# Nanobody mutations against a cupin protein

The target is Cupin 2 conserved barrel domain-containing protein.

Target sequence: MTSATRDEVPVALEGDGLELRVKPIGGGMSIGYLTLPRGTDMGPALKGMPGDACQCPHWGYVLKGRIRMRTAGGEETFEAGQAYYWSPGHVPVVEEDCELVEFSPTEEFEKVIDHVVSQAG

Starting nanobody, numbered sequentially: ELQLVESGGGLVQAGGSLTVSCAASGFTVGDAYTGWSRQAPGKERELVAYIGYAGRTYYEDTVKGRFTISRDNAKNTLYLQMNSLKPEDTAMYYCARDGYGSSRYLYWGQGTQVTVSG

This is the structural model for those sequences.
Amino acid sequence: MTSATRDEVPVALEGDGLELRVKPIGGGMSIGYLTLPRGTDMGPALKGMPGDACQCPHWGYVLKGRIRMRTAGGEETFEAGQAYYWSPGHVPVVEEDCELVEFSPTEEFEKVIDHVVSQAG
Amino acid sequence: ELQLVESGGGLVQAGGSLTVSCAASGFTVGDAYTGWSRQAPGKERELVAYIGYAGRTYYEDTVKGRFTISRDNAKNTLYLQMNSLKPEDTAMYYCARDGYGSSRYLYWGQGTQVTVSG
């Protein structure tokens, strides 16, 4: 068994006020603690992925703020106090400074981050 | 403070091999996205390879099969093993910790020169 507070999970990626803390937690899954500032739109960084969208499923909980998920079928907003499942094909757009805890398949999540970091500026 | 120091560059004959190293301090290489870029004279800097928090690697097409990125978390060091070197691999090689958005590479080292003579 294992556990992690936000501060115990190391920072894997940061910039422009975004902070991704993530580590593998067993069972093929990673725990993530994300800080996403208002105005973050992941659309540009996800260009080139299938559907120009994140294909990694996420199970998590919004600790703070409000975030909108843009999909082919429309948009849905999630806010503090909600547990969520975000199915493949989503593009996050942050409406208020957002903090999340979420669980994602390690291999799929790393592919998305790999793509995001491979984008030229 | 965060620091990255490259070493191991030099002159090598075409077809030869060379390993460059990047000693990091201020963060753990195994926890972050870190990688190598290079810049040849008169050219723009280009991504060569990187390795992510869970060990997934990426390689630029022109180096796939010849270069291997790795890390040693106990030594907090990132490596790039370069085999079958070609004159077009001649460049200054930089390591960096990856950033998001406008901060593509948050931290640059000073670089280490690799020169491949034919």
């Amino acid at each position: 068994m294992t556990s992690a507070t936000r501060d115990e999970v190391p920072v894997a990626l940061e910039g422009d006020g975004l902070e991704l803390r993530v580590k593998p937690i067993g069972g093929g899954m990673s725990i993530g603690y994300l800080t996403l500032p208002r105005g973050t739109d992941m659309g540009p960084a996800l260009k080139g992925m299938p559907g120009d969208a994140c294909q990694c499923p996420h199970w998590g909980y919004v600790l703070k703020g409000r975030i909108r998920m843009r999909t082919a079928g429309g948009e849905e907003t999630f806010e503090a106090g909600q547990a969520y499942y975000w199915s493949p094909g989503h593009v996050p757009v942050v409406e208020e400074d957002c903090e999340l805890v979420e669980f994602s398949p390690t291999e799929e999540f790393e592919k998305v981050i790999d793509h995001v970091v491979s984008q030229a500026g | 403070e965060l620091q990255l120091v490259e070493s191991g560059g030099g002159l090598v004959q075409a077809g030869g091999s060379l390993t460059v190293s990047c000693a990091a301090s201020g963060f753990t290489v195994g926890d972050a996205y870190t990688g190598w870029s290079r810049q040849a004279p008169g050219k723009e800097r280009e991504l060569v390879a990187y390795i992510g928090y869970a060990g997934r690697t990426y390689y630029e097409d022109t180096v796939k099969g010849r270069f291997t990125i790795s890390r040693d978390n106990a030594k907090n060091t990132l490596y790039l093993q370069m085999n079958s070197l070609k004159p077009e691999d001649t460049a200054m090689y930089y390591c960096a910790r990856d950033g998001y958005g406008s901060s593509r590479y948050l931290y640059w080292g000073q670089g280490t020169q690799v020169t491949v003579s034919g």

All structures and binding outcomes here are computed predictions, not measurements.

## Round 1: arginine 56 to proline, serine 102 to glycine

The modelled variant is seemingly a weaker binder than the parent sequence and has no reliable pose. Binder Arg56 originally forms a salt bridge with target Asp114, and Ser102 hydrogen-bonds to target Asp16. Neither replacement side chain can partner a carboxylate, which may explain the decline.

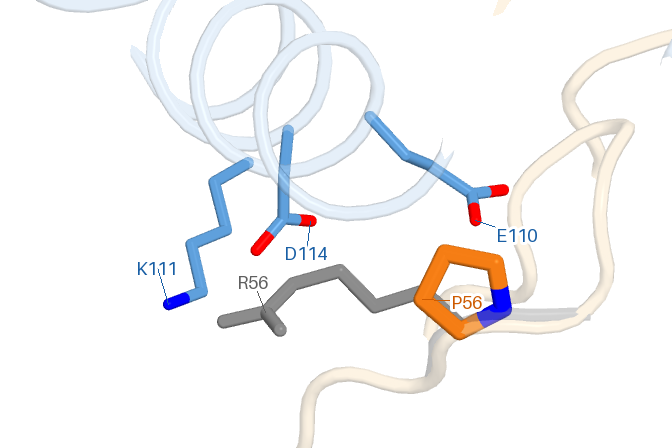
Arginine 56 (gray) to proline (orange), overlaid on the parent pose, with target Glu110, Lys111 and Asp114 (blue). These views use one predicted model apiece and draw its polar contacts as dashes; the text follows the consensus of the predictions, so the two can differ.

## Round 2: tyrosine 100 to methionine, arginine 104 to leucine

With these mutations, the binder is predicted to hold the target less firmly. Binder Tyr100 originally rests against target Leu13, Gly15, Leu18, Met42 and Val116, while Arg104 hydrogen-bonds to the target's Val117 backbone. Losing the ring or the bond could matter, but the variant's placement is uncertain.

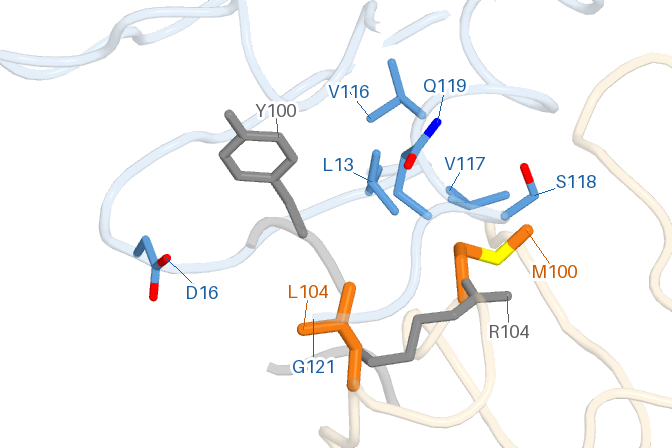
Tyrosine 100 to methionine and arginine 104 to leucine, overlaid on the parent pose near target Leu13 and Val117.

## Round 3: glycine 55 to asparagine, tyrosine 100 to aspartate

Predicted binding suffers, and no dependable pose emerges. Aspartate probably suits the hydrophobic patch poorly, while asparagine may strain the turn where binder Gly55 hydrogen-bonds through its backbone to target Glu110.

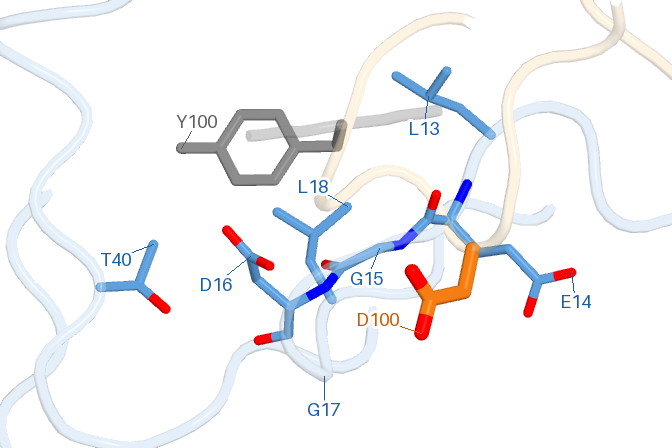
Tyrosine 100 to aspartate, overlaid on the parent pose near target Leu13 and Leu18.

## Round 4: glycine 55 to asparagine, tyrosine 100 to serine

This pair is a downgrade to predicted binding, again without a settled pose. Serine is uncharged, so charge alone is unlikely to explain the previous result. Both variants give up the ring and the glycine.

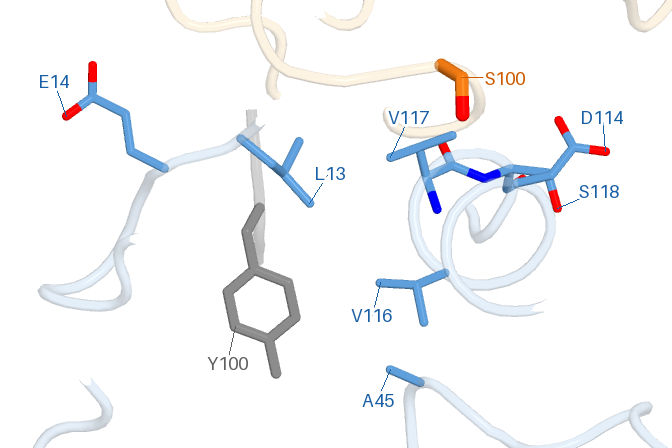
Tyrosine 100 to serine, overlaid on the parent pose near target Leu13 and Val116.

## Round 5: tyrosine 50 to isoleucine, tyrosine 100 to alanine

Modelled with the target, this variant appears weaker and cannot be placed reliably. Binder Tyr50 originally lies against target Asp114 and Val117 and hydrogen-bonds to the Asp114 backbone. Removing both rings plausibly sacrifices packing at separate sites.

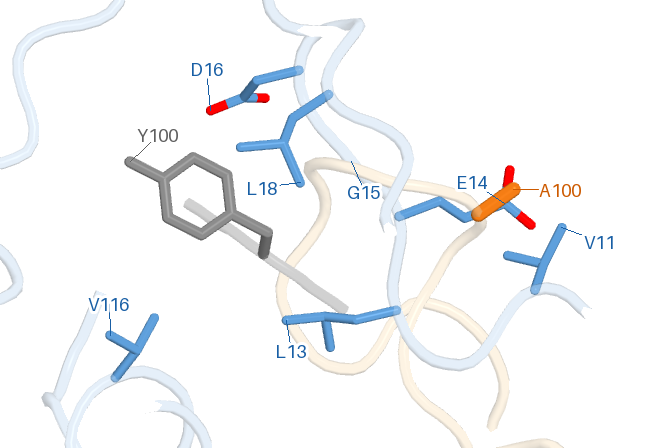
Tyrosine 100 to alanine, overlaid on the parent pose near target Leu13, Leu18 and Val116.

## Round 6: glycine 52 to arginine, tyrosine 53 to asparagine

With this pair, the expected hold is looser and the pose uncertain. Binder Tyr53 originally contacts target Val22, Lys23, Pro24, Phe109 and Glu110 and hydrogen-bonds to Ser30. Asparagine likely covers less of this surface, and arginine may crowd the space beside it.

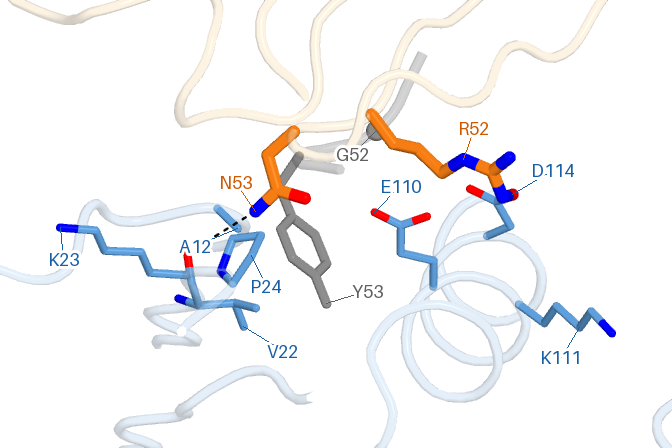
Glycine 52 to arginine and tyrosine 53 to asparagine, with target Val22, Pro24 and Glu110.

## Round 7: tyrosine 53 to phenylalanine, arginine 104 to proline

Predicted binding is essentially unaffected, and the parent sequence stays. Binder Phe53 loses the bond to target Ser30 and some packing but still meets Val22, Pro24 and Glu110. Pro104 touches target Ala120 instead of Val117. Binder Tyr33 gains packing and a hydrogen bond with target Asp114, possibly offsetting the losses.

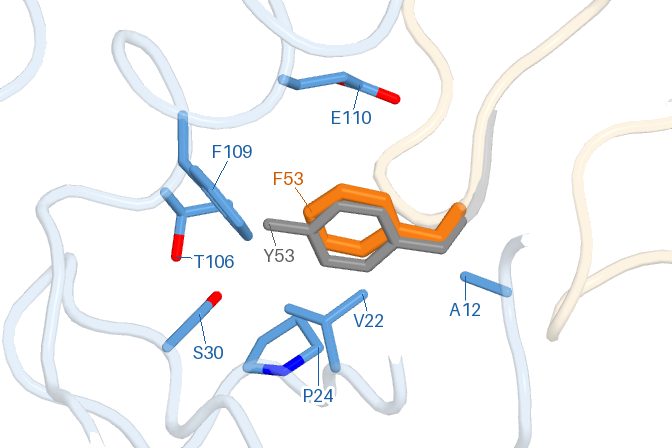
Tyrosine 53 to phenylalanine, with target Val22, Pro24 and Ser30.

## Round 8: tyrosine 53 to phenylalanine, tyrosine 58 to asparagine

This pair is a large upgrade to predicted binding and becomes the parent sequence. Binder Asn58 hydrogen-bonds to target Asp114, whereas Tyr58 has no lasting contact. Phe53 exchanges target Lys23 and Ser30 for Thr106 and keeps Phe109. Target Asp114 again engages binder Tyr33, although it loses packing with binder Arg56.

Comparison with round 7 suggests that the short amide is a useful partner for the carboxylate, but neither mutation is tested alone.

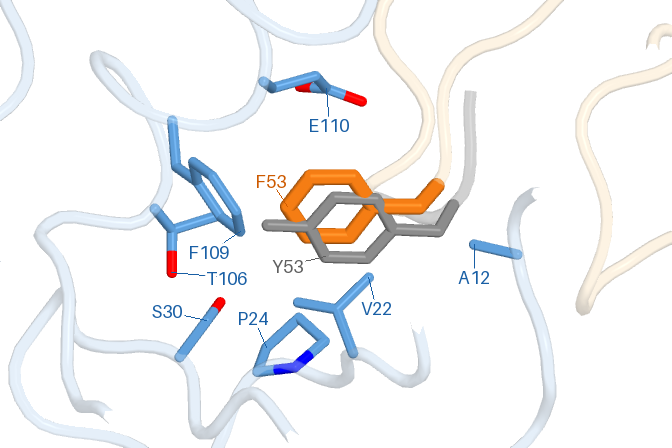
Tyrosine 53 to phenylalanine, with target Val22, Thr106 and Phe109.

## Round 9: aspartate 31 to leucine, glycine 55 to histidine

The modelled variant seems far weaker than the new parent sequence, and its pose is unresolved. Binder Asp31 originally touches target Pro10. Leucine may disturb that contact, or histidine may distort the turn whose backbone holds target Glu110.

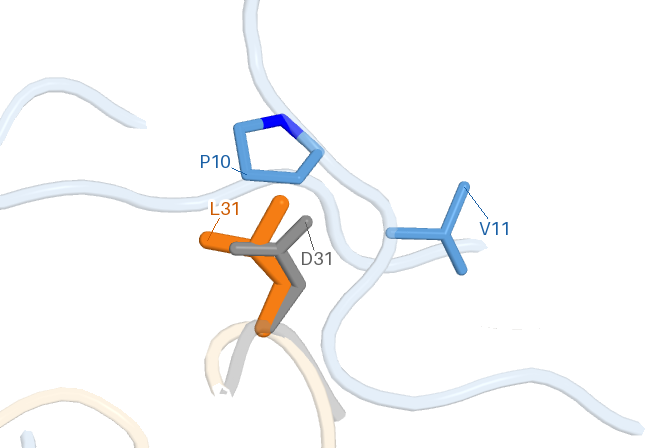
Aspartate 31 to leucine, overlaid on the parent pose near target Pro10 and Val11.

## Round 10: arginine 97 to lysine, glycine 99 to alanine

With these mutations, the predicted hold is far less firm. Binder Arg97 forms a salt bridge with target Glu14, which Lys97 only grazes. Ala99, like the glycine, makes marginal contact. Lysine may lack the reach and geometry of arginine, or the added methyl may reshape the loop.

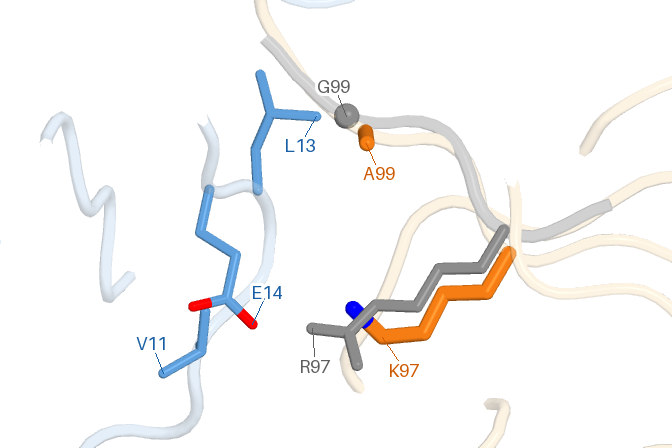
Arginine 97 to lysine and glycine 99 to alanine, with target Leu13 and Glu14.

## Round 11: aspartate 31 to threonine, glycine 52 to valine

Predicted binding suffers greatly, leaving no trustworthy pose. Binder Gly52 just brushes target Glu110 and Asp114, so valine, like arginine earlier, may find too little room. The change beside target Pro10 could also contribute.

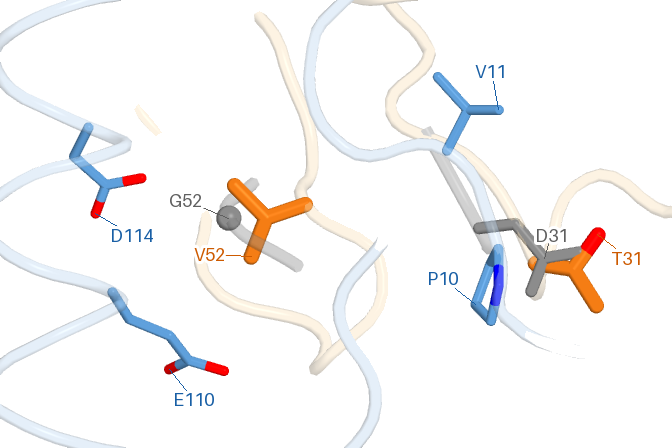
Aspartate 31 to threonine and glycine 52 to valine, with target Pro10, Glu110 and Asp114.

## Round 12: tyrosine 100 to phenylalanine, serine 102 to threonine

This pair amounts to a downgrade in computed binding. Binder Phe100 retains the hydrophobic contacts and the backbone bond to target Glu14. Thr102 keeps the hydrogen bonds to target Asp16 and adds packing there. The contacts do not explain the decline.

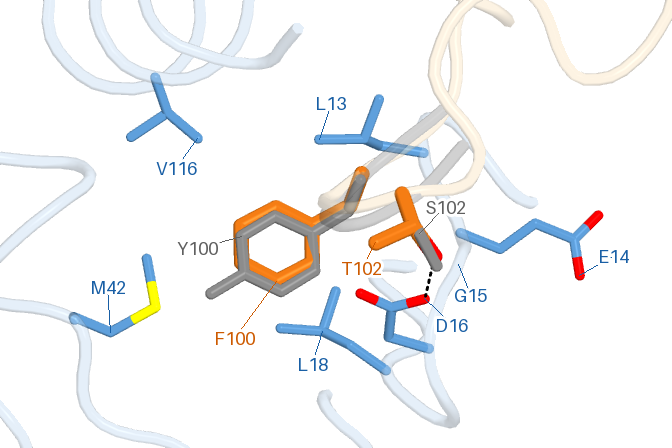
Tyrosine 100 to phenylalanine and serine 102 to threonine, with target Asp16, Leu18 and Met42.

## Round 13: tyrosine 50 to methionine, tyrosine 100 to serine

In the modelled complex, this variant appears weaker. Binder Met50 keeps target Val117 but releases Asp114, and Ser100 packs only against target Leu13. Target Val117 loses binder Tyr33 and gains Arg104, while binder Ser103 bonds to target Asp16. These gains apparently cannot replace the rings.

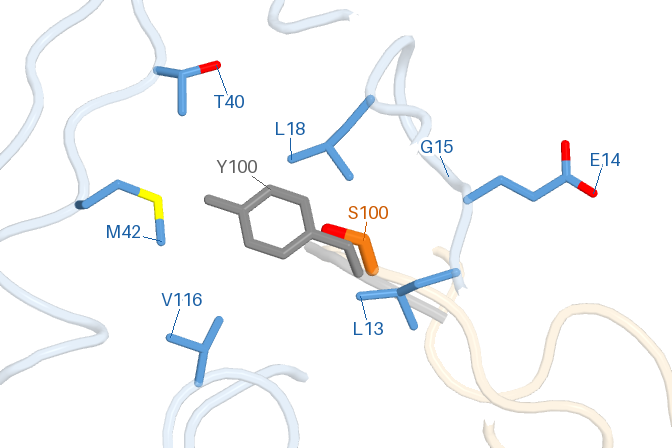
Tyrosine 100 to serine, with target Leu13, Leu18 and Met42.

## Round 14: tyrosine 33 to tryptophan, phenylalanine 53 to methionine

With this pair, the binder is expected to hold less firmly. Binder Trp33 reaches target Glu110 but loses the backbone bond to Ala12 and packing against Asp114 and Val117. Met53 retains only target Val22. Binder Gly55 and Arg56 also lose their backbone bonds to target Glu110, suggesting that the turn shifts.

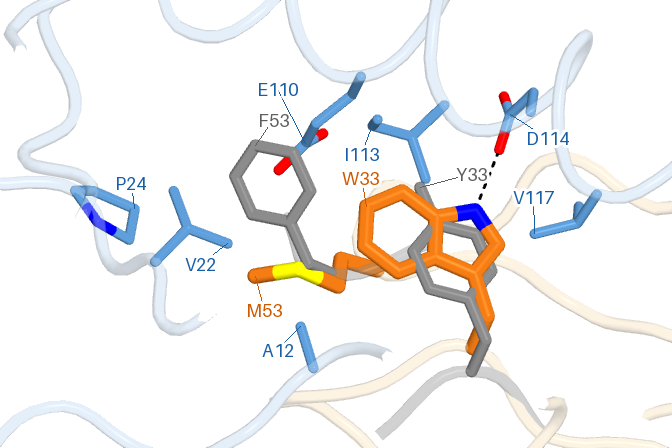
Tyrosine 33 to tryptophan and phenylalanine 53 to methionine, with target Ala12, Val22 and Glu110.

## Round 15: asparagine 58 to histidine, tyrosine 100 to phenylalanine

Predicted binding suffers. Binder Phe100 preserves the tyrosine's contacts, but His58 loses the bond to target Asp114, and binder Gly55 releases target Glu110. This fits a preference for asparagine at 58, although the mutations are not separated.

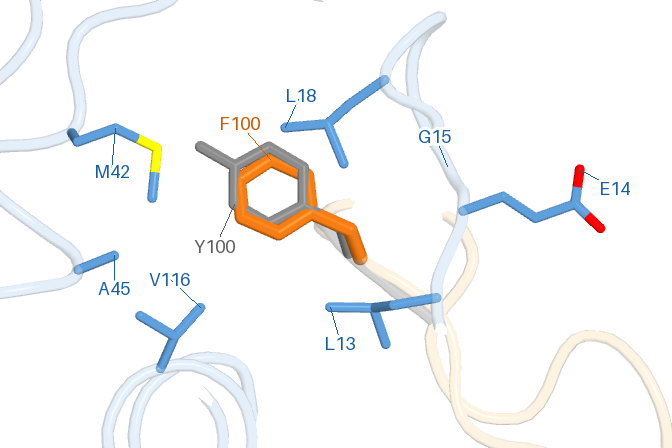
Tyrosine 100 to phenylalanine, with target Leu13, Met42 and Val116.

## Round 16: aspartate 98 to leucine, tyrosine 100 to phenylalanine

This pair is a large upgrade to predicted binding and is carried forward. Both positions keep their contacts, and binder Tyr33 gains packing against target Leu13. Binder Leu98 offers target Val117 a nonpolar partner, plausibly avoiding the cost of burying a carboxylate. Phe100 also occurs in the losing variants of rounds 12 and 15, which points toward leucine without isolating it.

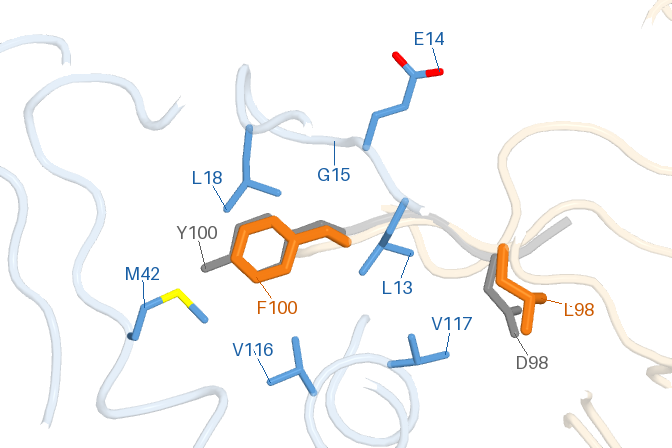
Aspartate 98 to leucine and tyrosine 100 to phenylalanine, with target Leu13, Val116 and Val117.

## Final design

The best design carries Phe53, Asn58, Leu98 and Phe100 and is predicted to bind far better than the starting nanobody, with a confidently modelled interface.

Final sequence: ELQLVESGGGLVQAGGSLTVSCAASGFTVGDAYTGWSRQAPGKERELVAYIGFAGRTNYEDTVKGRFTISRDNAKNTLYLQMNSLKPEDTAMYYCARLGFGSSRYLYWGQGTQVTVSG

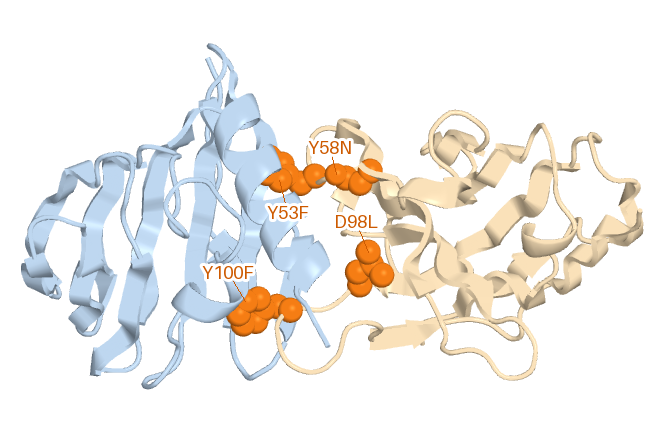
The final complex, with the target pale blue, the binder pale orange and mutated side chains as orange spheres.

## What the target wants

The predictions favor aromatic rings on two largely hydrophobic patches: binder Phe53 against target Val22 and Phe109, and binder Phe100 against target Leu13, Leu18, Met42 and Val116. Along the target's helix, they favor a nonpolar binder Leu98 beside Val117, and hydrogen-bond donors at binder Tyr33, Tyr50, Arg56 and Asn58 around Asp114. The backbone of binder residues 53 to 56 holds target Glu110, while binder Arg97 and Ser102 bond to target Val11 and Asp16, respectively.

Although all the evidence comes from paired mutations, the predictions argue against side chains at binder Gly52 or Gly55, nonaromatic residues at 50, 53 or 100, tryptophan at 33 and lysine at 97.